Target, 8-oxo-dGTP diphosphatase from Gammaproteobacteria: MIRLQVVAGILQKRTGEVLITERVDDGPFHGLWEFPGGKIRTDESIGDALARELFEEIGILPTATEHFIHLQHDYPDRQVEIDFFIVERWKNEPAGLEGQQMSWIDIAALDASMLLPANKPVIKALRQRYAGGAAGTNSYNPQQSGEINQP

Starting design, a 73-residue minibinder: SLKKFYNELSEEDKKMAREFIKRGRELGGKKVSEEKLLFWFFVIFAFAEEKGKPTLEEMIKELEKKLKRYLKN

The target site includes an acidic loop (Asp43, Glu44, Ser45), a helix bearing Asp48, Ala51, Arg52 and Phe55, and strands bearing Leu61, Pro62, Thr63, Arg89 and Lys91, with Asn92 just beyond. All structures and binding outcomes here are computed, not measured. Each round changes one binder residue in the parent, the best design so far.

## Round 1: R69K

Problem: Does R69K, in helix 4, make a better or a worse binder?

Solution: A worse one, by prediction. Arg69 rests against the target's Glu44 and Ser45, whereas the lysine variant cannot be placed reliably on the target. The charge is preserved, so arginine's reach or flat guanidinium group may matter.

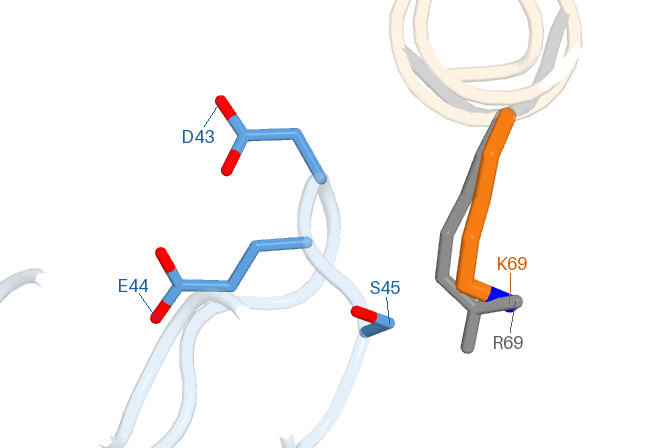
R69K laid onto the parent's pose near Asp43, Glu44 and Ser45, with the old side chain gray, the new one orange and target residues blue. Dashes in these pictures mark polar contacts in a single prediction; the text goes by what most predictions agree on, which may be fewer bonds.

## Round 2: F47Q

Problem: How does F47Q, in helix 3, compare with the parent?

Solution: It is predicted to outperform the parent, and it is carried forward. Phe47 lies against the target's Pro62, Thr63 and Thr65, while glutamine only grazes Pro62 and Thr63. Reduced contact does not explain the gain, though a flexible, polar side chain may suit this threonine-bearing surface better.

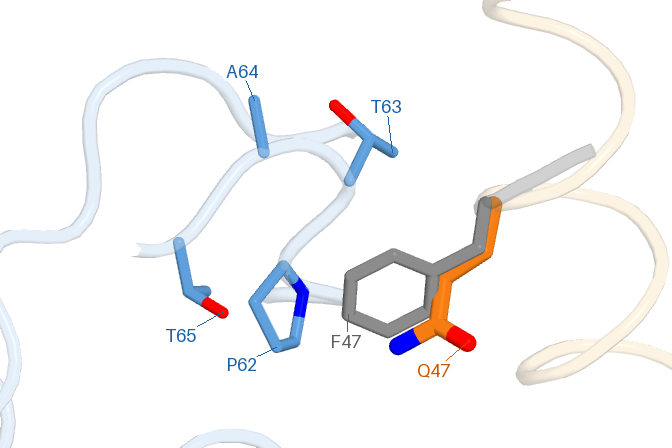
F47Q beside the target's Pro62, Thr63, Ala64 and Thr65.

## Round 3: Y70R

Problem: What does Y70R, in helix 4, do to affinity?

Solution: It lowers predicted affinity sharply. Tyr70 sits against the target's Asp43, and arginine keeps that contact while adding a salt bridge. The contacts leave the loss unexplained; perhaps the rigid ring supplies a fit that an exposed ion pair cannot replace.

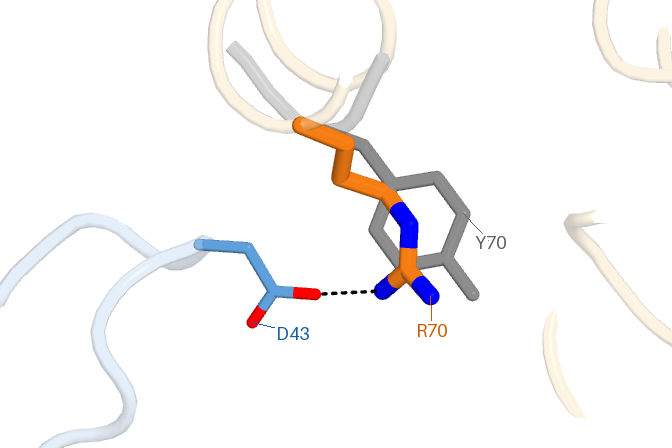
Y70R beside the target's Asp43.

## Round 4: A46K

Problem: Should we worry that A46K, in helix 3, might wreck binding?

Solution: Yes, binding is predicted to worsen greatly. In the parent, Ala46 nestles against the target's Lys91, and with lysine no dependable binding arrangement emerges. A long, positive side chain probably crowds this spot and repels Lys91.

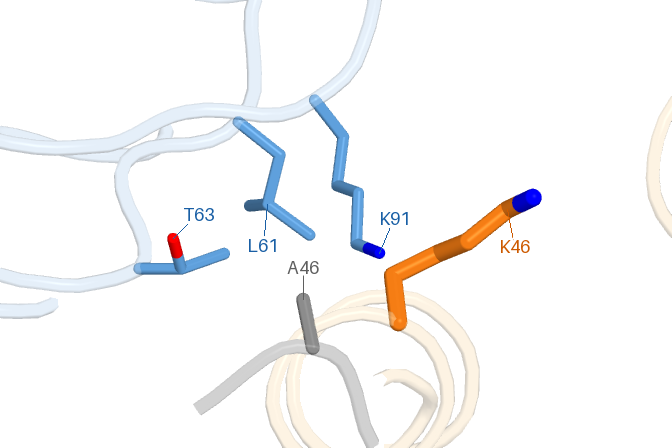
A46K near the target's Leu61, Thr63 and Lys91.

## Round 5: E50V

Problem: How would E50V, in helix 3, alter engagement with the target?

Solution: It weakens modelled engagement. Glu50 lies against the target's Thr63 and Arg89, hydrogen bonding to the former and forming a salt bridge with the latter. Short, nonpolar valine only brushes them and can make neither bond, which likely explains the loss.

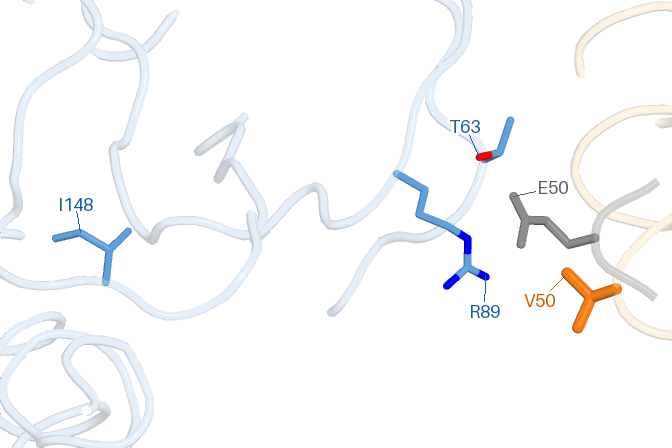
E50V near the target's Thr63 and Arg89.

## Round 6: F45L

Problem: Is the binder better or worse with F45L, in helix 3?

Solution: Better, by prediction, so the design with F47Q+F45L becomes the parent. Neither side chain at position 45 touches the target consistently. Elsewhere, the binder's Phe39 gains contact with the target's Leu61, and its Glu49 with Thr63. The smaller leucine may act indirectly, adjusting how helix 3 sits.

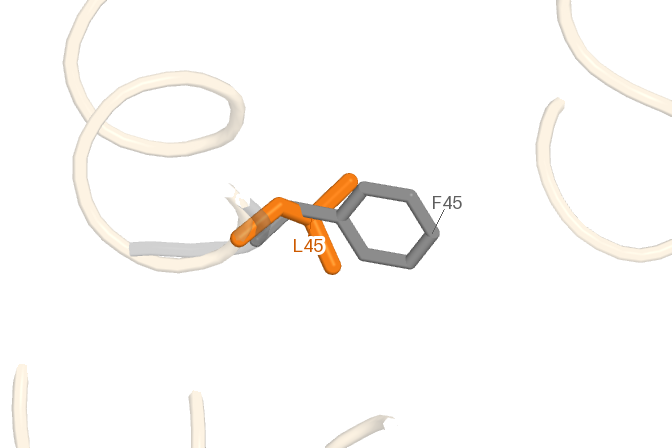
F45L, with no target residue close enough to be drawn.

## Round 7: F5L

Problem: How does F5L, in helix 1, measure up to the parent?

Solution: It is expected to underperform. Phe5 spans the target's Phe55, Leu61 and Asn92, but leucine reaches only Phe55. The binder's Phe39 also loses Leu61, although its Glu50 picks up Ala64. Leucine seems too small to fill this largely hydrophobic patch.

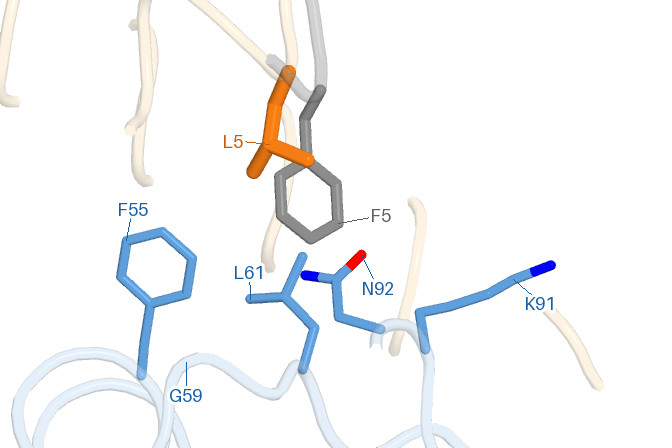
F5L near the target's Phe55, Leu61 and Asn92.

## Round 8: L2N

Problem: What happens to affinity with L2N, in helix 1?

Solution: Predicted affinity falls. Leu2 leans on the target's Phe55, which asparagine hardly reaches. The binder's Glu50 gains a hydrogen bond to Thr63, but its Phe39 loses Leu61 and its Glu49 loses Thr63. A polar amide is probably poor cover for an aromatic ring.

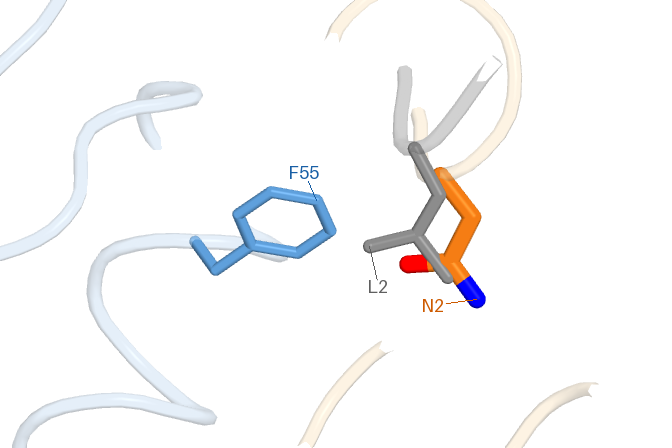
L2N beside the target's Phe55.

## Round 9: F5S

Problem: Is F5S, in helix 1, cause for concern?

Solution: Yes, predicted binding is far worse. Serine keeps none of Phe5's contacts with the target's Phe55, Leu61 and Asn92. Helix 3 contacts shift too: Phe39 gives up the target's Leu61 to Ala46, and Glu49 gives up Thr63 to Glu50, which hydrogen bonds to it. The loss exceeds leucine's, consistent with a need for hydrophobic bulk.

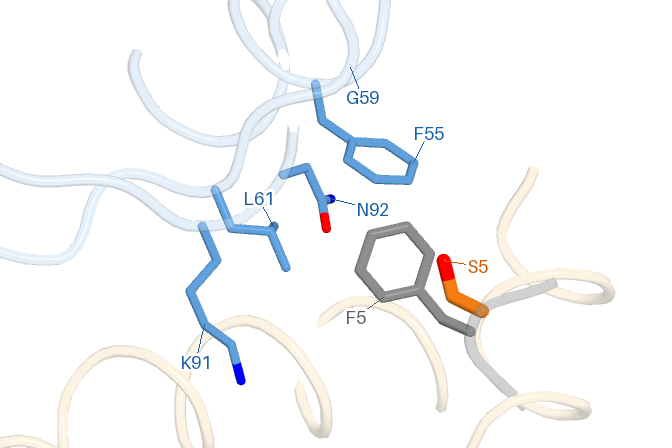
F5S near the target's Phe55, Leu61 and Asn92.

## Round 10: E49Q

Problem: Would E49Q, in helix 3, strengthen or weaken engagement?

Solution: It greatly weakens modelled engagement. Glu49 touches the target's Thr63 and forms a salt bridge with Lys91, while glutamine offers only a hydrogen bond to Lys91. Since the side chains are nearly the same shape, the negative charge is probably what counts.

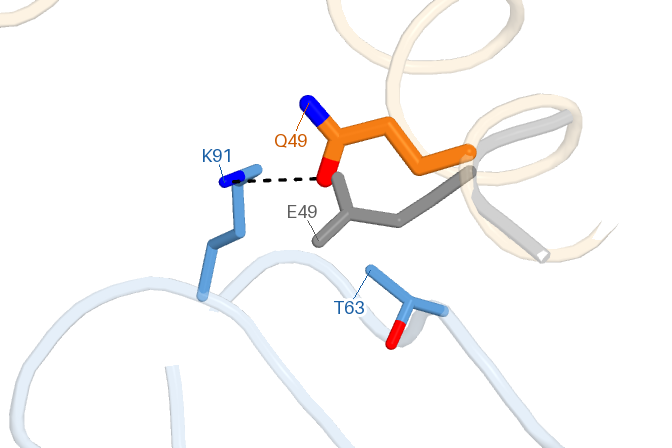
E49Q beside the target's Thr63 and Lys91.

## Round 11: F39Q

Problem: Does F39Q, in helix 3, yield a better or a worse binder?

Solution: A much worse one, by prediction. Phe39 fits against the target's Arg52, Phe55 and Leu61, and the glutamine variant finds no convincing placement. A polar side chain presumably cannot replace a ring that covers hydrophobic neighbours.

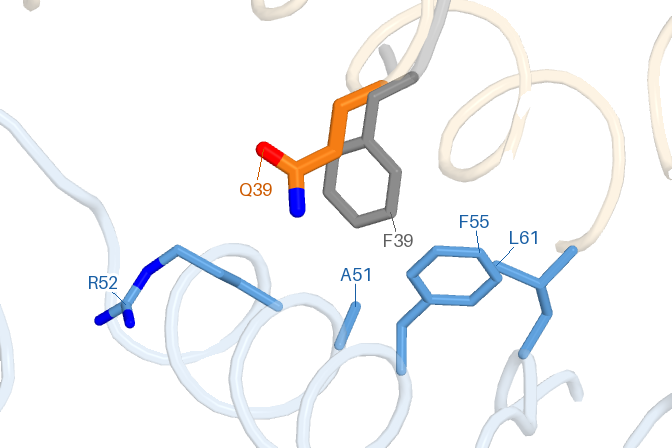
F39Q near the target's Ala51, Arg52, Phe55 and Leu61.

## Round 12: F39H

Problem: How does F39H fare against the parent?

Solution: It is expected to fall far short. Histidine keeps a ring where Phe39 meets the target's Arg52, Phe55 and Leu61, yet the modelled complex is again uncertain. Taken with glutamine, this suggests that the position needs a large nonpolar face, which a smaller, polar ring lacks.

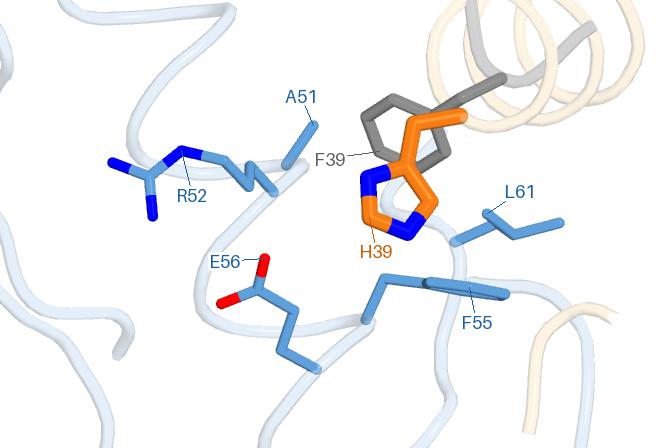
F39H near the target's Arg52, Phe55, Glu56 and Leu61.

## Round 13: K36R

Problem: What does K36R, in helix 3, mean for affinity?

Solution: It lowers predicted affinity. Lys36 sits near the target's Arg41, positive beside positive, and arginine preserves that unfavorable pairing. The contacts do not distinguish the two, though a bulkier charged group may be harder to accommodate.

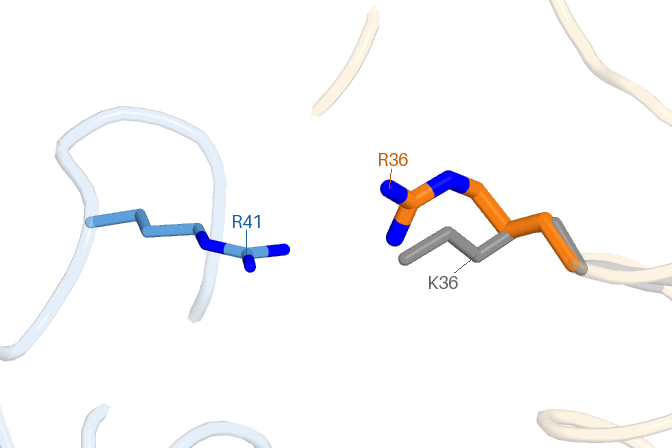
K36R near the target's Arg41.

## Round 14: F5Y

Problem: Should we fear for binding with F5Y, in helix 1?

Solution: Yes, it is predicted to worsen. Tyrosine retains Phe5's contacts with the target's Phe55 and Asn92 but loses Leu61, perhaps because its hydroxyl displaces the ring. Leucine, serine and tyrosine all miss Leu61, suggesting that exact fit matters as well as bulk.

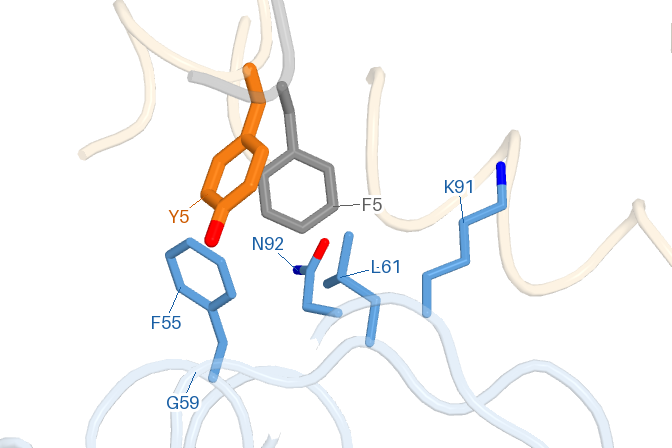
F5Y near the target's Phe55, Leu61 and Asn92.

## Round 15: R69H

Problem: How would R69H, in helix 4, affect engagement?

Solution: It sharply weakens modelled engagement. In this parent, Arg69 stretches along the target's Asp43, Glu44 and Ser45, whereas histidine touches only Glu44. Shorter and mostly neutral, it probably complements the acidic loop poorly. With lysine also losing, arginine's length, shape and charge all seem useful.

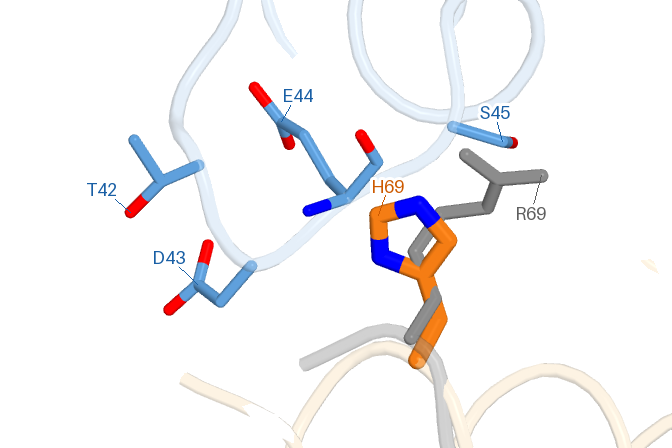
R69H beside the target's Thr42, Asp43, Glu44 and Ser45.

## Round 16: K66H

Problem: Would you judge the binder better or worse with K66H, in helix 4?

Solution: Much worse, by prediction. Lys66 lies against the target's Asp48 and forms a salt bridge with it, while the histidine variant has no trustworthy docked position. Histidine likely lacks the reach and steady charge for that pairing.

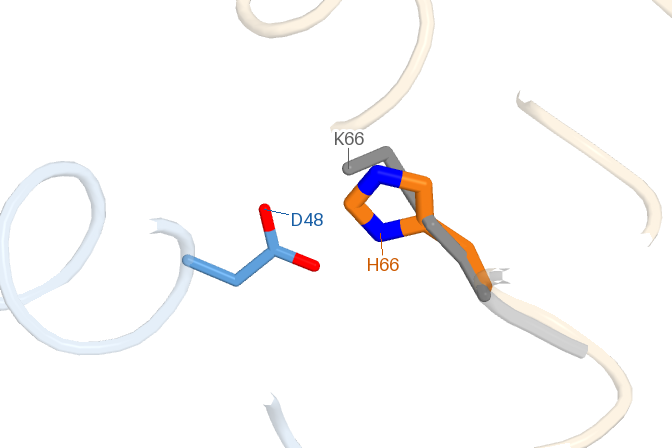
K66H laid onto the parent's pose near the target's Asp48.

## Round 17: E49L

Problem: Where does E49L, in helix 3, stand relative to the parent?

Solution: It is expected to trail far behind. Leucine loses Glu49's contact with the target's Thr63 and its salt bridge to Lys91, merely skimming that lysine. The binder's Glu50 gains contact with Ala64. Polar and nonpolar neutral replacements both lose heavily, pointing again to charge.

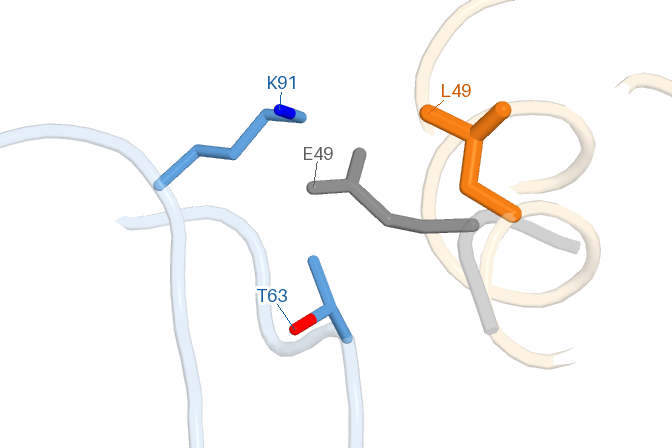
E49L beside the target's Thr63 and Lys91.

## What the target wants

The best design carries F45L+F47Q and is predicted to bind far better than the start, with a confidently modelled interface.

Final sequence: SLKKFYNELSEEDKKMAREFIKRGRELGGKKVSEEKLLFWFFVILAQAEEKGKPTLEEMIKELEKKLKRYLKN

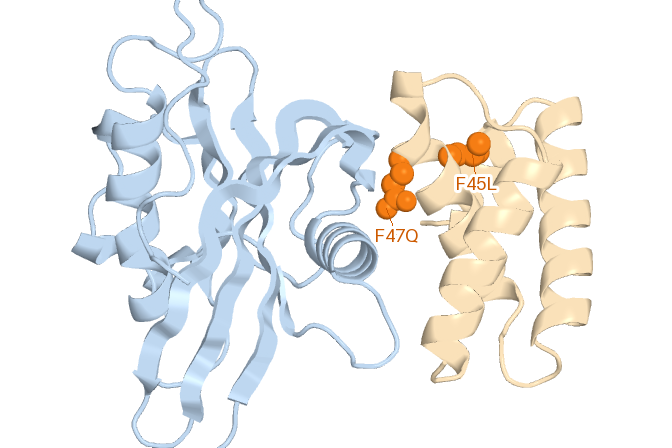
The whole final complex, with the target pale blue, the binder pale orange and the changed side chains, Leu45 and Gln47, as orange spheres.

The predictions favor a hydrophobic center, with the binder's Phe5 and Phe39 covering the target's Phe55 and Leu61, and its Leu2 adding to the cover on Phe55. Smaller or more polar replacements are disfavored here, even tyrosine at position 5.

Around this center, they favor matched charges. The binder's Glu49 and Glu50 pair with the target's Lys91 and Arg89, its Lys66 pairs with Asp48, and its Arg69 lies along the acidic loop. Beside Asp43, the binder's Tyr70 is preferred to arginine despite the salt bridge arginine offers.

The predictions also favor glutamine over phenylalanine at binder position 47, and leucine over phenylalanine at 45, away from the target. They argue against neutralizing the paired charges, putting lysine at 46 next to the target's Lys91, or assuming that lysine and arginine are interchangeable at 36 or 69.